The target is a bacterial CHY-type domain-containing protein.

Target sequence: MNIHDFHVQGAMIDHHTRCAHYHSSTDIVAIKFRCCQTYYPCYQCHEEETNHSIRVWKKEEFDQKAILCGNCANELTINEYLGRDFCIYCQSAFNPNCQRHYHLYFEMT

Starting minibinder sequence: GNHLKMKKKRKKVLKELEKEMKKILKEKGLSNEEIKKKLFKLIKRLRKVMPKLEFHHMVERAAEEGKAREAAEMFLYWVEGLLIPAGP

This is the structural model for those sequences.
Amino acid sequence: MNIHDFHVQGAMIDHHTRCAHYHSSTDIVAIKFRCCQTYYPCYQCHEEETNHSIRVWKKEEFDQKAILCGNCANELTINEYLGRDFCIYCQSAFNPNCQRHYHLYFEMT
Amino acid sequence: GNHLKMKKKRKKVLKELEKEMKKILKEKGLSNEEIKKKLFKLIKRLRKVMPKLEFHHMVERAAEEGKAREAAEMFLYWVEGLLIPAGP
């Protein structure tokens, strides 16, 4: 599905990048997976639609755009995303529990 | 494989790992080497149900650097995160 200029893969239900797995009002992020350079709403969407192993983003790559805000369609870098529960461009709230899932997508220490 | 069947098996194993790691961290008198041994057994079980993840490498590295309790706490933190059903 296309969100403005970005193609998002997965079991998408609405225009704010919510999916079948995460559909609360604050589930409005899509994540570009390092392994395939493709936006999915969540880890489960990627796991269900692909057959390849997940490669996490390395720390030296954290200045790359890899988060799509489903509310405003701006891309955030990983550095702009980490440690925040809101979009820096439109101030929309992100699900704060996403911080407990960083290790699915990004190298953590 | 069937993603639904693996998802149910995965959740059961993650709950077991959470309980076992909490018990290990509460045990008195365990050395760093004893904690490291127990931690690596739990990592092995995690890898069987989540073979596509790389997260265990950072936990293993911390344990090999002599920080076995910190590595076990890191493992528990992320396993607990995997059991949270909210948020991508």

All structures and binding outcomes here are computed predictions, not experimental measurements.

## Mutant 1: E54G + M58K

Both substitutions fell in the binder's third helix, where E54 had rested against target R55 and M58 against target M108. The pair was strongly disfavored by the calculation, and the starting design remained the reference. The model could no longer place the binder reliably. Losing both side-chain contacts may have unseated the helix, but the effects could not be separated.

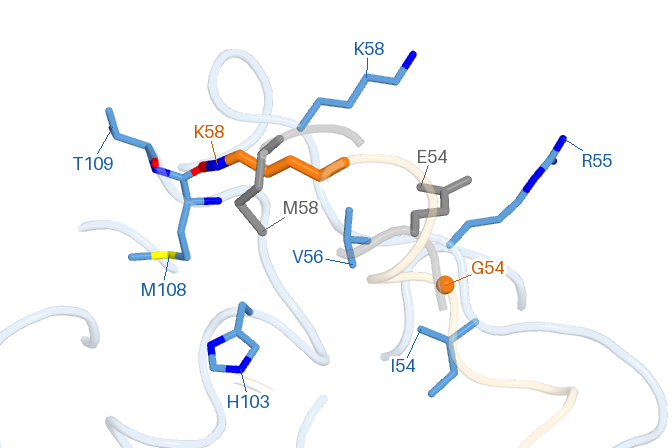
Binder E54G + M58K near target R55, H103 and M108, with old side chains in gray, new ones in orange and target residues in blue. Only one of the repeated predictions is pictured each time, with dashes for its possible hydrogen bonds; the discussion ignores those that don't recur across predictions.

## Mutant 2: A62L

Binder A62, further along helix 3, had no consistent contact with the target. Leucine there scored above the reference, and A62L was carried forward. L62 did not engage the target either, while binder W78 lost its contact with target Y102 and binder E80 its salt bridge to target R100. The contacts did not explain the gain; better packing within the binder is one possibility.

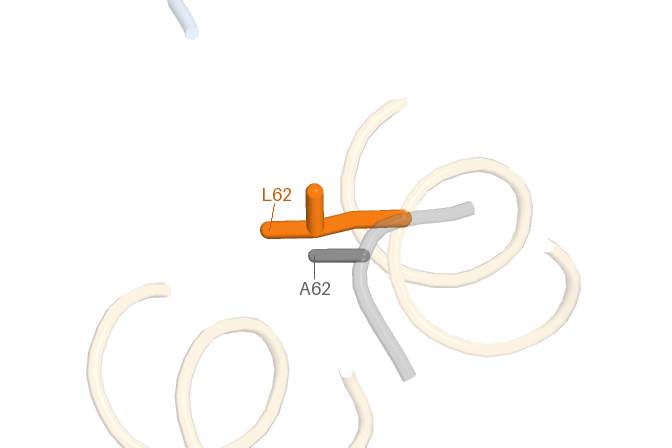
Binder A62L, with no target residue near enough to be drawn.

## Mutant 3: R10P

In helix 1, proline replaced binder R10, which had formed a salt bridge with target E47. The substitution was expected to hurt and was dropped. P10 found no lasting partner, and binder H3 and K7 lost their hold on target Q44 and E48, although helix 4 picked up contacts. Proline lacks both the charge and the backbone NH that a helix relies on, so it probably disturbed this whole stretch.

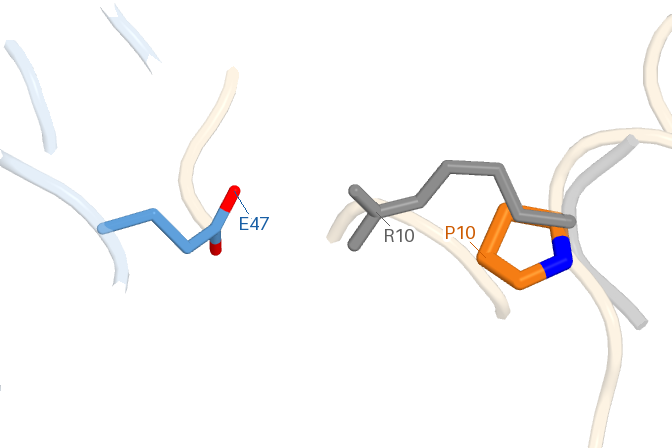
Binder R10P beside target E47.

## Mutant 4: K7Y + R61Y

Binder K7 in helix 1 had a hydrogen bond to target Q44 and a salt bridge to target E48, while binder R61 in helix 3 paired with target E107. With tyrosine at both positions, the design was more likely to bind, by the model, and became the reference. Y7 lay against Q44 and hydrogen-bonded to E48, whereas Y61 had no regular target partner. The ring at position 7 plausibly added packing while keeping a polar contact, though this mutant alone could not assign the credit.

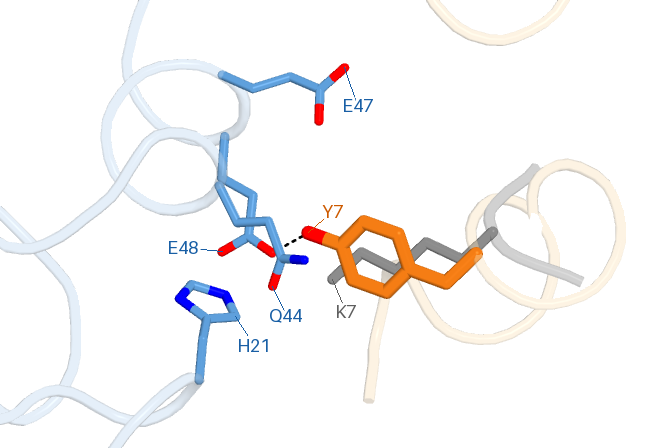
Binder K7Y among target H21, Q44, E47 and E48.

## Mutant 5: Y7K + M50N

Binder Y7, on target Q44 and E48, reverted to lysine, and binder M50, a loop residue lying against target Y43, became asparagine. This mutant scored far below the reference and gave no dependable bound structure. A short polar amide would probably cover an aromatic ring less well than methionine, but M50N was not tested alone.

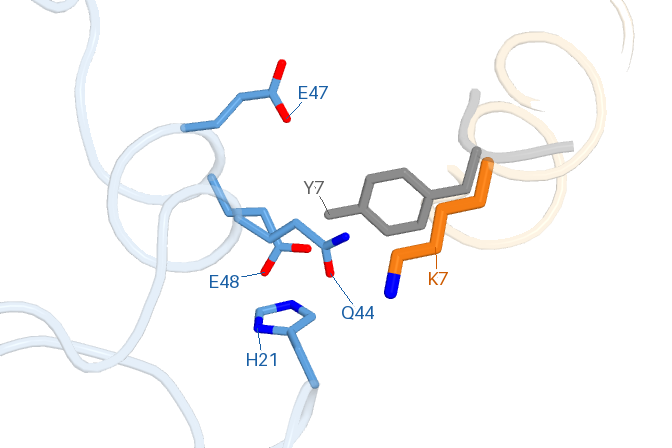
Binder Y7K, laid onto the earlier design's pose, near target Q44 and E48.

## Mutant 6: Y7K

Here the reversion came by itself, removing the binder tyrosine from target Q44 and E48 while keeping Y61. The calculation disfavored it, so Y7 stayed. K7 recovered its hydrogen bond to Q44 and its salt bridge to E48, with no other contacts changing. This isolated a benefit of tyrosine, and suggested that ring packing was worth more here than an ion pair.

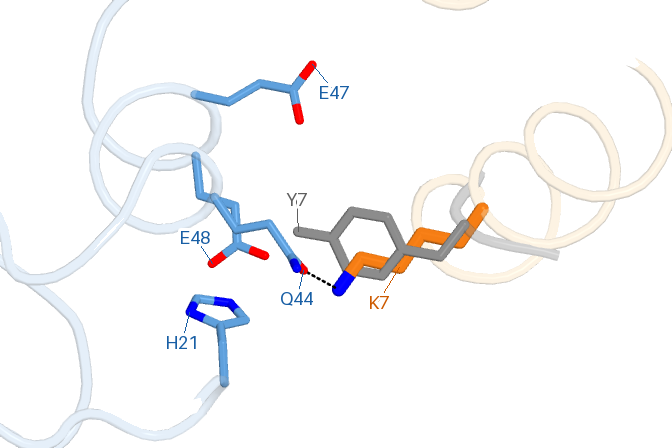
Binder Y7K with target H21, Q44, E47 and E48.

## Mutant 7: G81R + P88G

Binder G81 in helix 4 and the terminal P88 each made a backbone hydrogen bond to target H101, and the proline also nestled against target Y22, D27, C42 and C98. Replacing both was expected to hurt badly, and neither change was kept.

R81 retained the H101 bond but pressed against the like-charged target R100, while G88 had only a main-chain hydrogen bond with target P41. The binder shifted, losing the bonds from its Y7 and R10 to target E48 and E47. Charge repulsion and the loss of the proline ring could both have contributed.

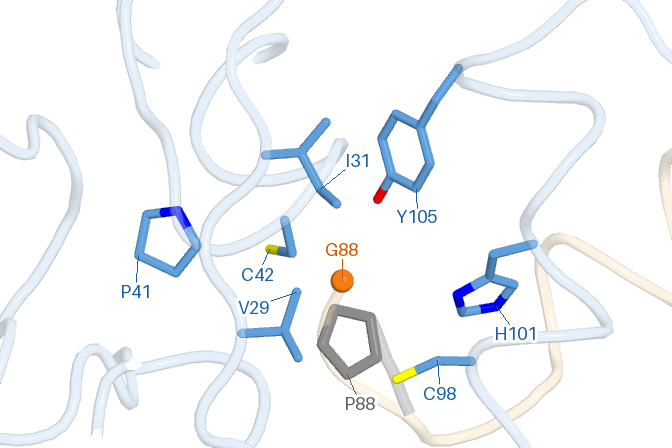
Binder P88G near target P41, C42, C98 and H101.

## Mutant 8: Y7K + E54Q

Lysine again replaced binder Y7 at target Q44 and E48, now with glutamine in place of binder E54, which had leaned on target R55. The combination scored below the reference and was set aside. K7 paired with E48, Q54 only grazed target S53, I54 and R55, and binder G87 lost its backbone bond to target Y22. Since Y7K alone had fared similarly, no clear effect could be assigned to E54Q.

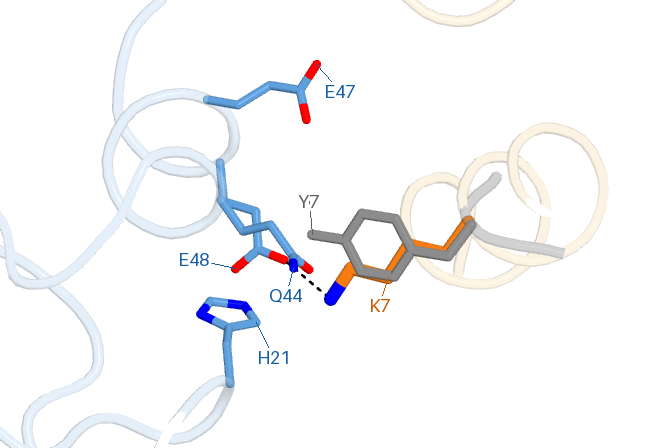
Binder Y7K beside target Q44, E47 and E48.

## Mutant 9: L53Y + E54Q

These neighbors sat where a binder loop entered helix 3, with L53 against target L104 and E54 against target R55. By the model, the mutant was much less likely to bind, and the reference stood. No trustworthy complex emerged from which to read contacts. Tyrosine may have been too bulky for the leucine's place, although the two substitutions could have acted together.

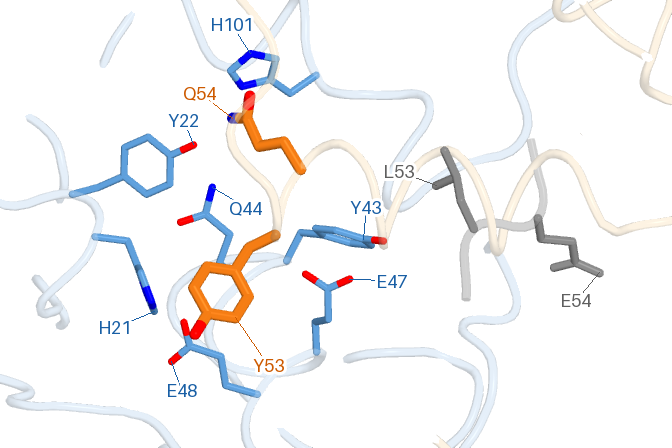
Binder L53Y + E54Q, laid onto the earlier design's pose, with target Y43, Q44 and E47.

## Mutant 10: W78Y + V79A

In helix 4, binder W78 spanned target R100, H103 and M108 and made a backbone hydrogen bond to H103; binder V79 had no persistent target contact. The calculation heavily disfavored the pair, which was discarded. Y78 kept only the packing against H103, and binder I84 lost its backbone bond to target H101. The smaller ring probably covered this surface less well, while alanine may have loosened the binder's own packing.

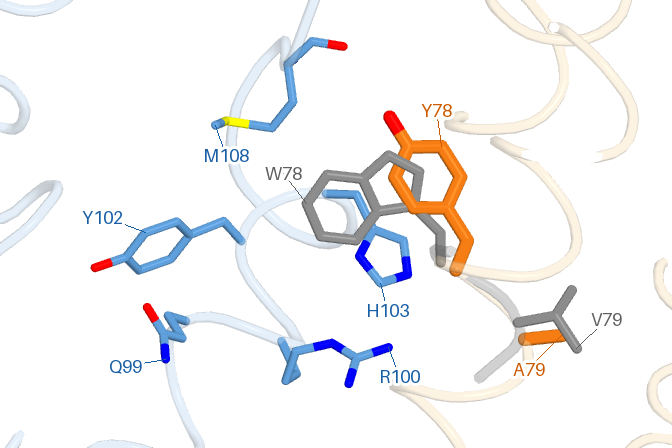
Binder W78Y + V79A near target R100, H103 and M108.

## Mutant 11: M58Q

Binder M58 in helix 3 lay across target E107 and M108 in the reference. Glutamine in its place scored far lower, so the reference was unchanged. The model found no convincing way to seat the binder, leaving no contacts to explain the result. In this setting, the polar amide apparently could not make up for the methionine's packing.

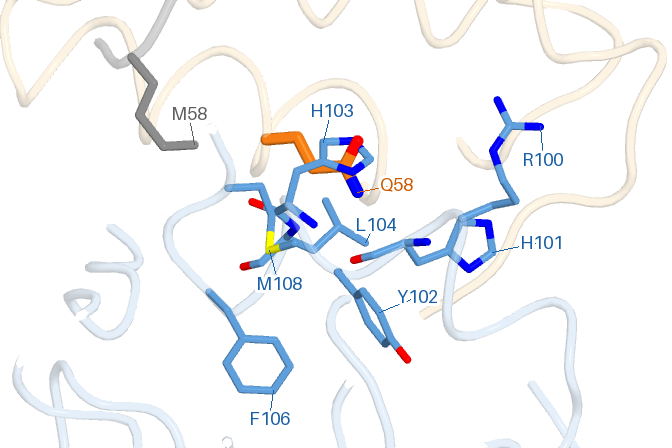
Binder M58Q, laid onto the earlier design's pose, with target H103, F106 and M108.

## Mutant 12: A86K + P88I

In the binder's tail, A86 only brushed target Y22, N95, N97 and H101, whereas P88 sat against target Y22, D27, C42 and C98 and bonded to H101. The two substitutions were expected to hurt and were not retained. K86 remained peripheral. I88 kept C42 and C98, traded Y22 and D27 for target V29 and I31, and moved its backbone bond to target Y105; binder W78 also lost its bond to target H103. Hydrophobic character alone may not have reproduced the fit of proline.

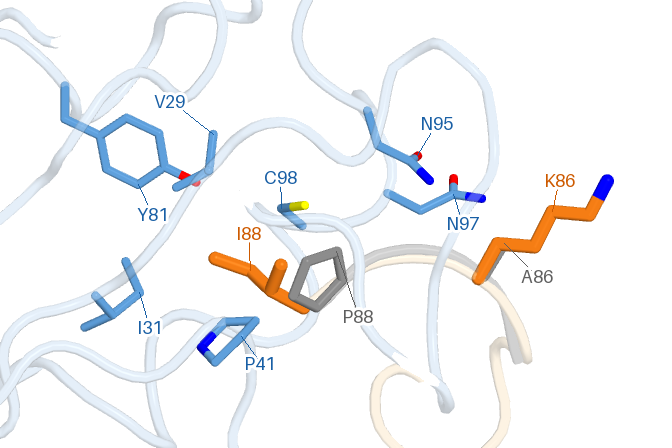
Binder A86K + P88I with target V29, I31, N95, N97 and C98.

## Mutant 13: M58F + W78N

Binder M58 and W78 both touched target M108, with the methionine also reaching target E107 and the tryptophan target R100 and H103. Changing them together left the design far less likely to bind, by the model, and it was dropped. Its position on the target was too uncertain to interpret. Loss of the broad indole was a plausible cause, in line with mutant 10, but a rigid phenyl ring at position 58 might also have fitted poorly.

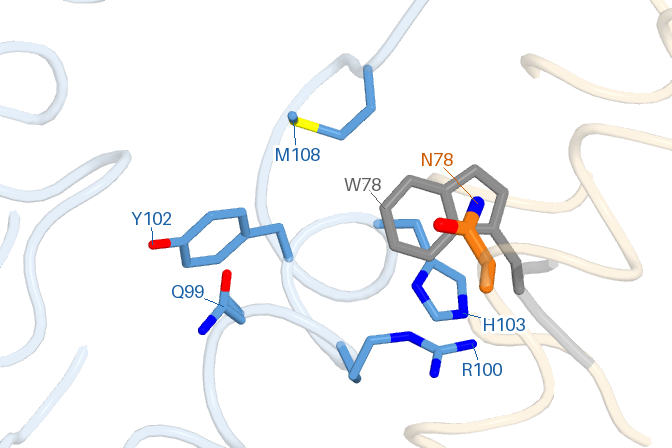
Binder W78N, laid onto the earlier design's pose, near target R100, H103 and M108.

## Mutant 14: Y7K + E80K

This mutant removed binder Y7 from target Q44 and E48 and reversed the charge of binder E80, a helix 4 residue in light contact with target R100. It was strongly disfavored by the calculation and went no further. K7 made its familiar bonds to Q44 and E48, and K80 still only skimmed R100. The drop exceeded that of Y7K alone, which pointed to E80K, perhaps through repulsion from the arginine.

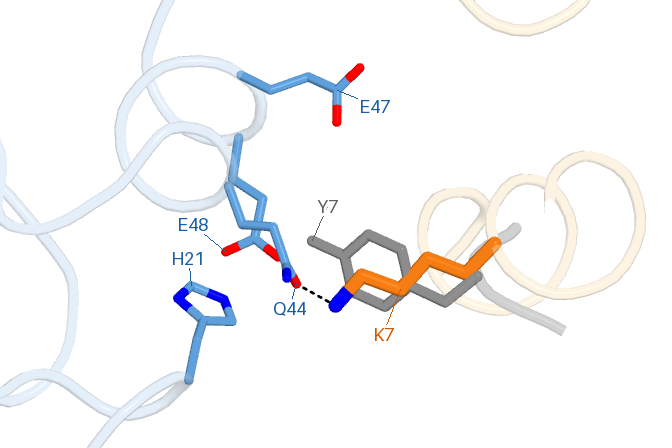
Binder Y7K near target H21, Q44 and E48.

## Mutant 15: K52E + G87M

Binder loop residue K52 hydrogen-bonded to the backbone of target E47 and T50 and paired its main chain with target I54. In the tail, binder G87 made backbone bonds to target Y22 and H101. The double mutant fell far below the reference in the calculation and was rejected, with no reliable binding arrangement. Glutamate cannot donate hydrogen bonds to carbonyls as lysine does, and methionine may have crowded the tail; either could explain the loss.

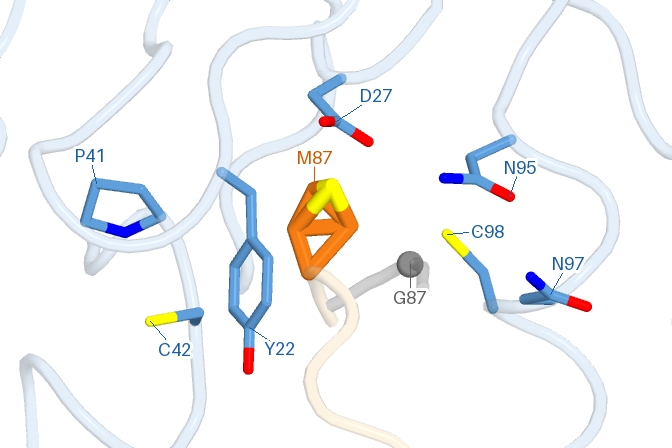
Binder G87M among target Y22, N95, N97 and C98.

## Mutant 16: E54G + M58Q

In helix 3, glycine replaced binder E54, which had contacted target R55, and glutamine replaced binder M58, which had contacted target E107 and M108. The calculation favored this pair, and it became the reference.

G54 lightly touched target I54 and V56, while Q58 lay against target E107 and T109 and hydrogen-bonded to the backbone of M108 and T109. Binder K52 gained packing with target H52 and S53, as did binder F55 with target L104. In exchange, binder L53 lost its packing with L104, as did binder W78 with target R100 and M108.

M58Q alone had scored far below the same reference, so E54G made the difference in that context. Removing the side chain at 54 may have let the helix settle where glutamine could reach the target backbone. Glycine was no general remedy, however, given its result beside M58K in mutant 1.

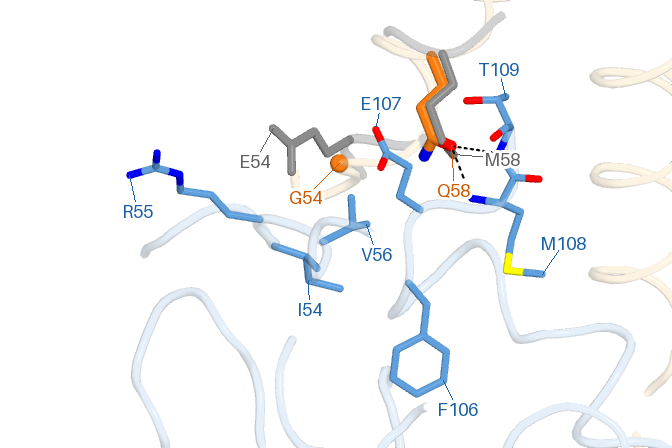
Binder E54G + M58Q with target I54, R55, V56, E107, M108 and T109.

## Mutant 17: L53T + A86L

Binder loop residue L53 now made only glancing contact with target S53, I54 and L104, and binder A86 rested on target N97. Substituting both was expected to hurt, so the reference held. T53 stayed loosely in touch with target Y43, I54 and L104, L86 made backbone bonds to target N95 and N97, and binder K52 lost its packing with target H52 and S53. The threonine may have reshaped the loop, costing more than the tail gained.

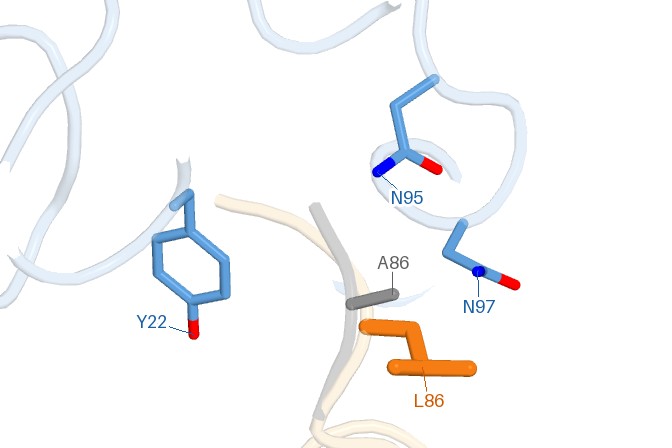
Binder A86L beside target Y22, N95 and N97.

## The resulting design

Mutant 16 was the best design overall. It carried K7Y + E54G + M58Q + R61Y + A62L and scored far above the start, with a confidently predicted interface.

Final sequence: GNHLKMYKKRKKVLKELEKEMKKILKEKGLSNEEIKKKLFKLIKRLRKVMPKLGFHHQVEYLAEEGKAREAAEMFLYWVEGLLIPAGP

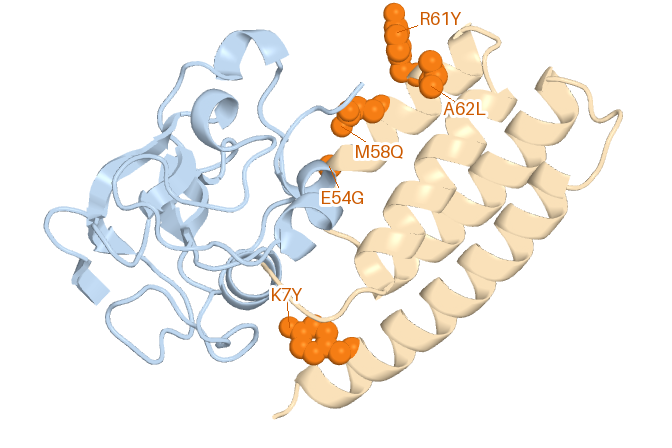
The whole final complex, with the target in pale blue, the binder in pale orange and the side chains that differ from the start as orange spheres.

## What the predictions favored

Opposite target Q44, E47 and E48, the predictions favored an unbroken binder helix with tyrosine at 7, for packing plus a hydrogen bond, and arginine at 10 for a salt bridge. In the middle loop, the favored designs kept hydrophobic M50 on target Y43 and K52 as a donor to the target backbone. Glutamine at binder position 58 suited the backbone of target M108 and T109, but was favored only together with glycine at 54. Binder L62 was predicted to help without steady target contact.

Around target R100, H101, H103 and L104, the modelled interface rested on the binder's aromatic and aliphatic F55, Y77, W78, L82 and I84, with backbone bonds from the small G81 and G87. Binder P88 fitted against target Y22, C42 and C98. These binder residues, like M50 and K52, were changed only in pairs or not at all, so their individual importance is inferred.

The predictions argued against proline at binder position 10, lysine at 80 near target R100, and an unaccompanied glutamine at 58. Pairs that put a positive charge at 58 or 81, shrank W78, replaced P88, reversed the charge of K52, made M50 polar or added bulk at 53 or 87 were also disfavored.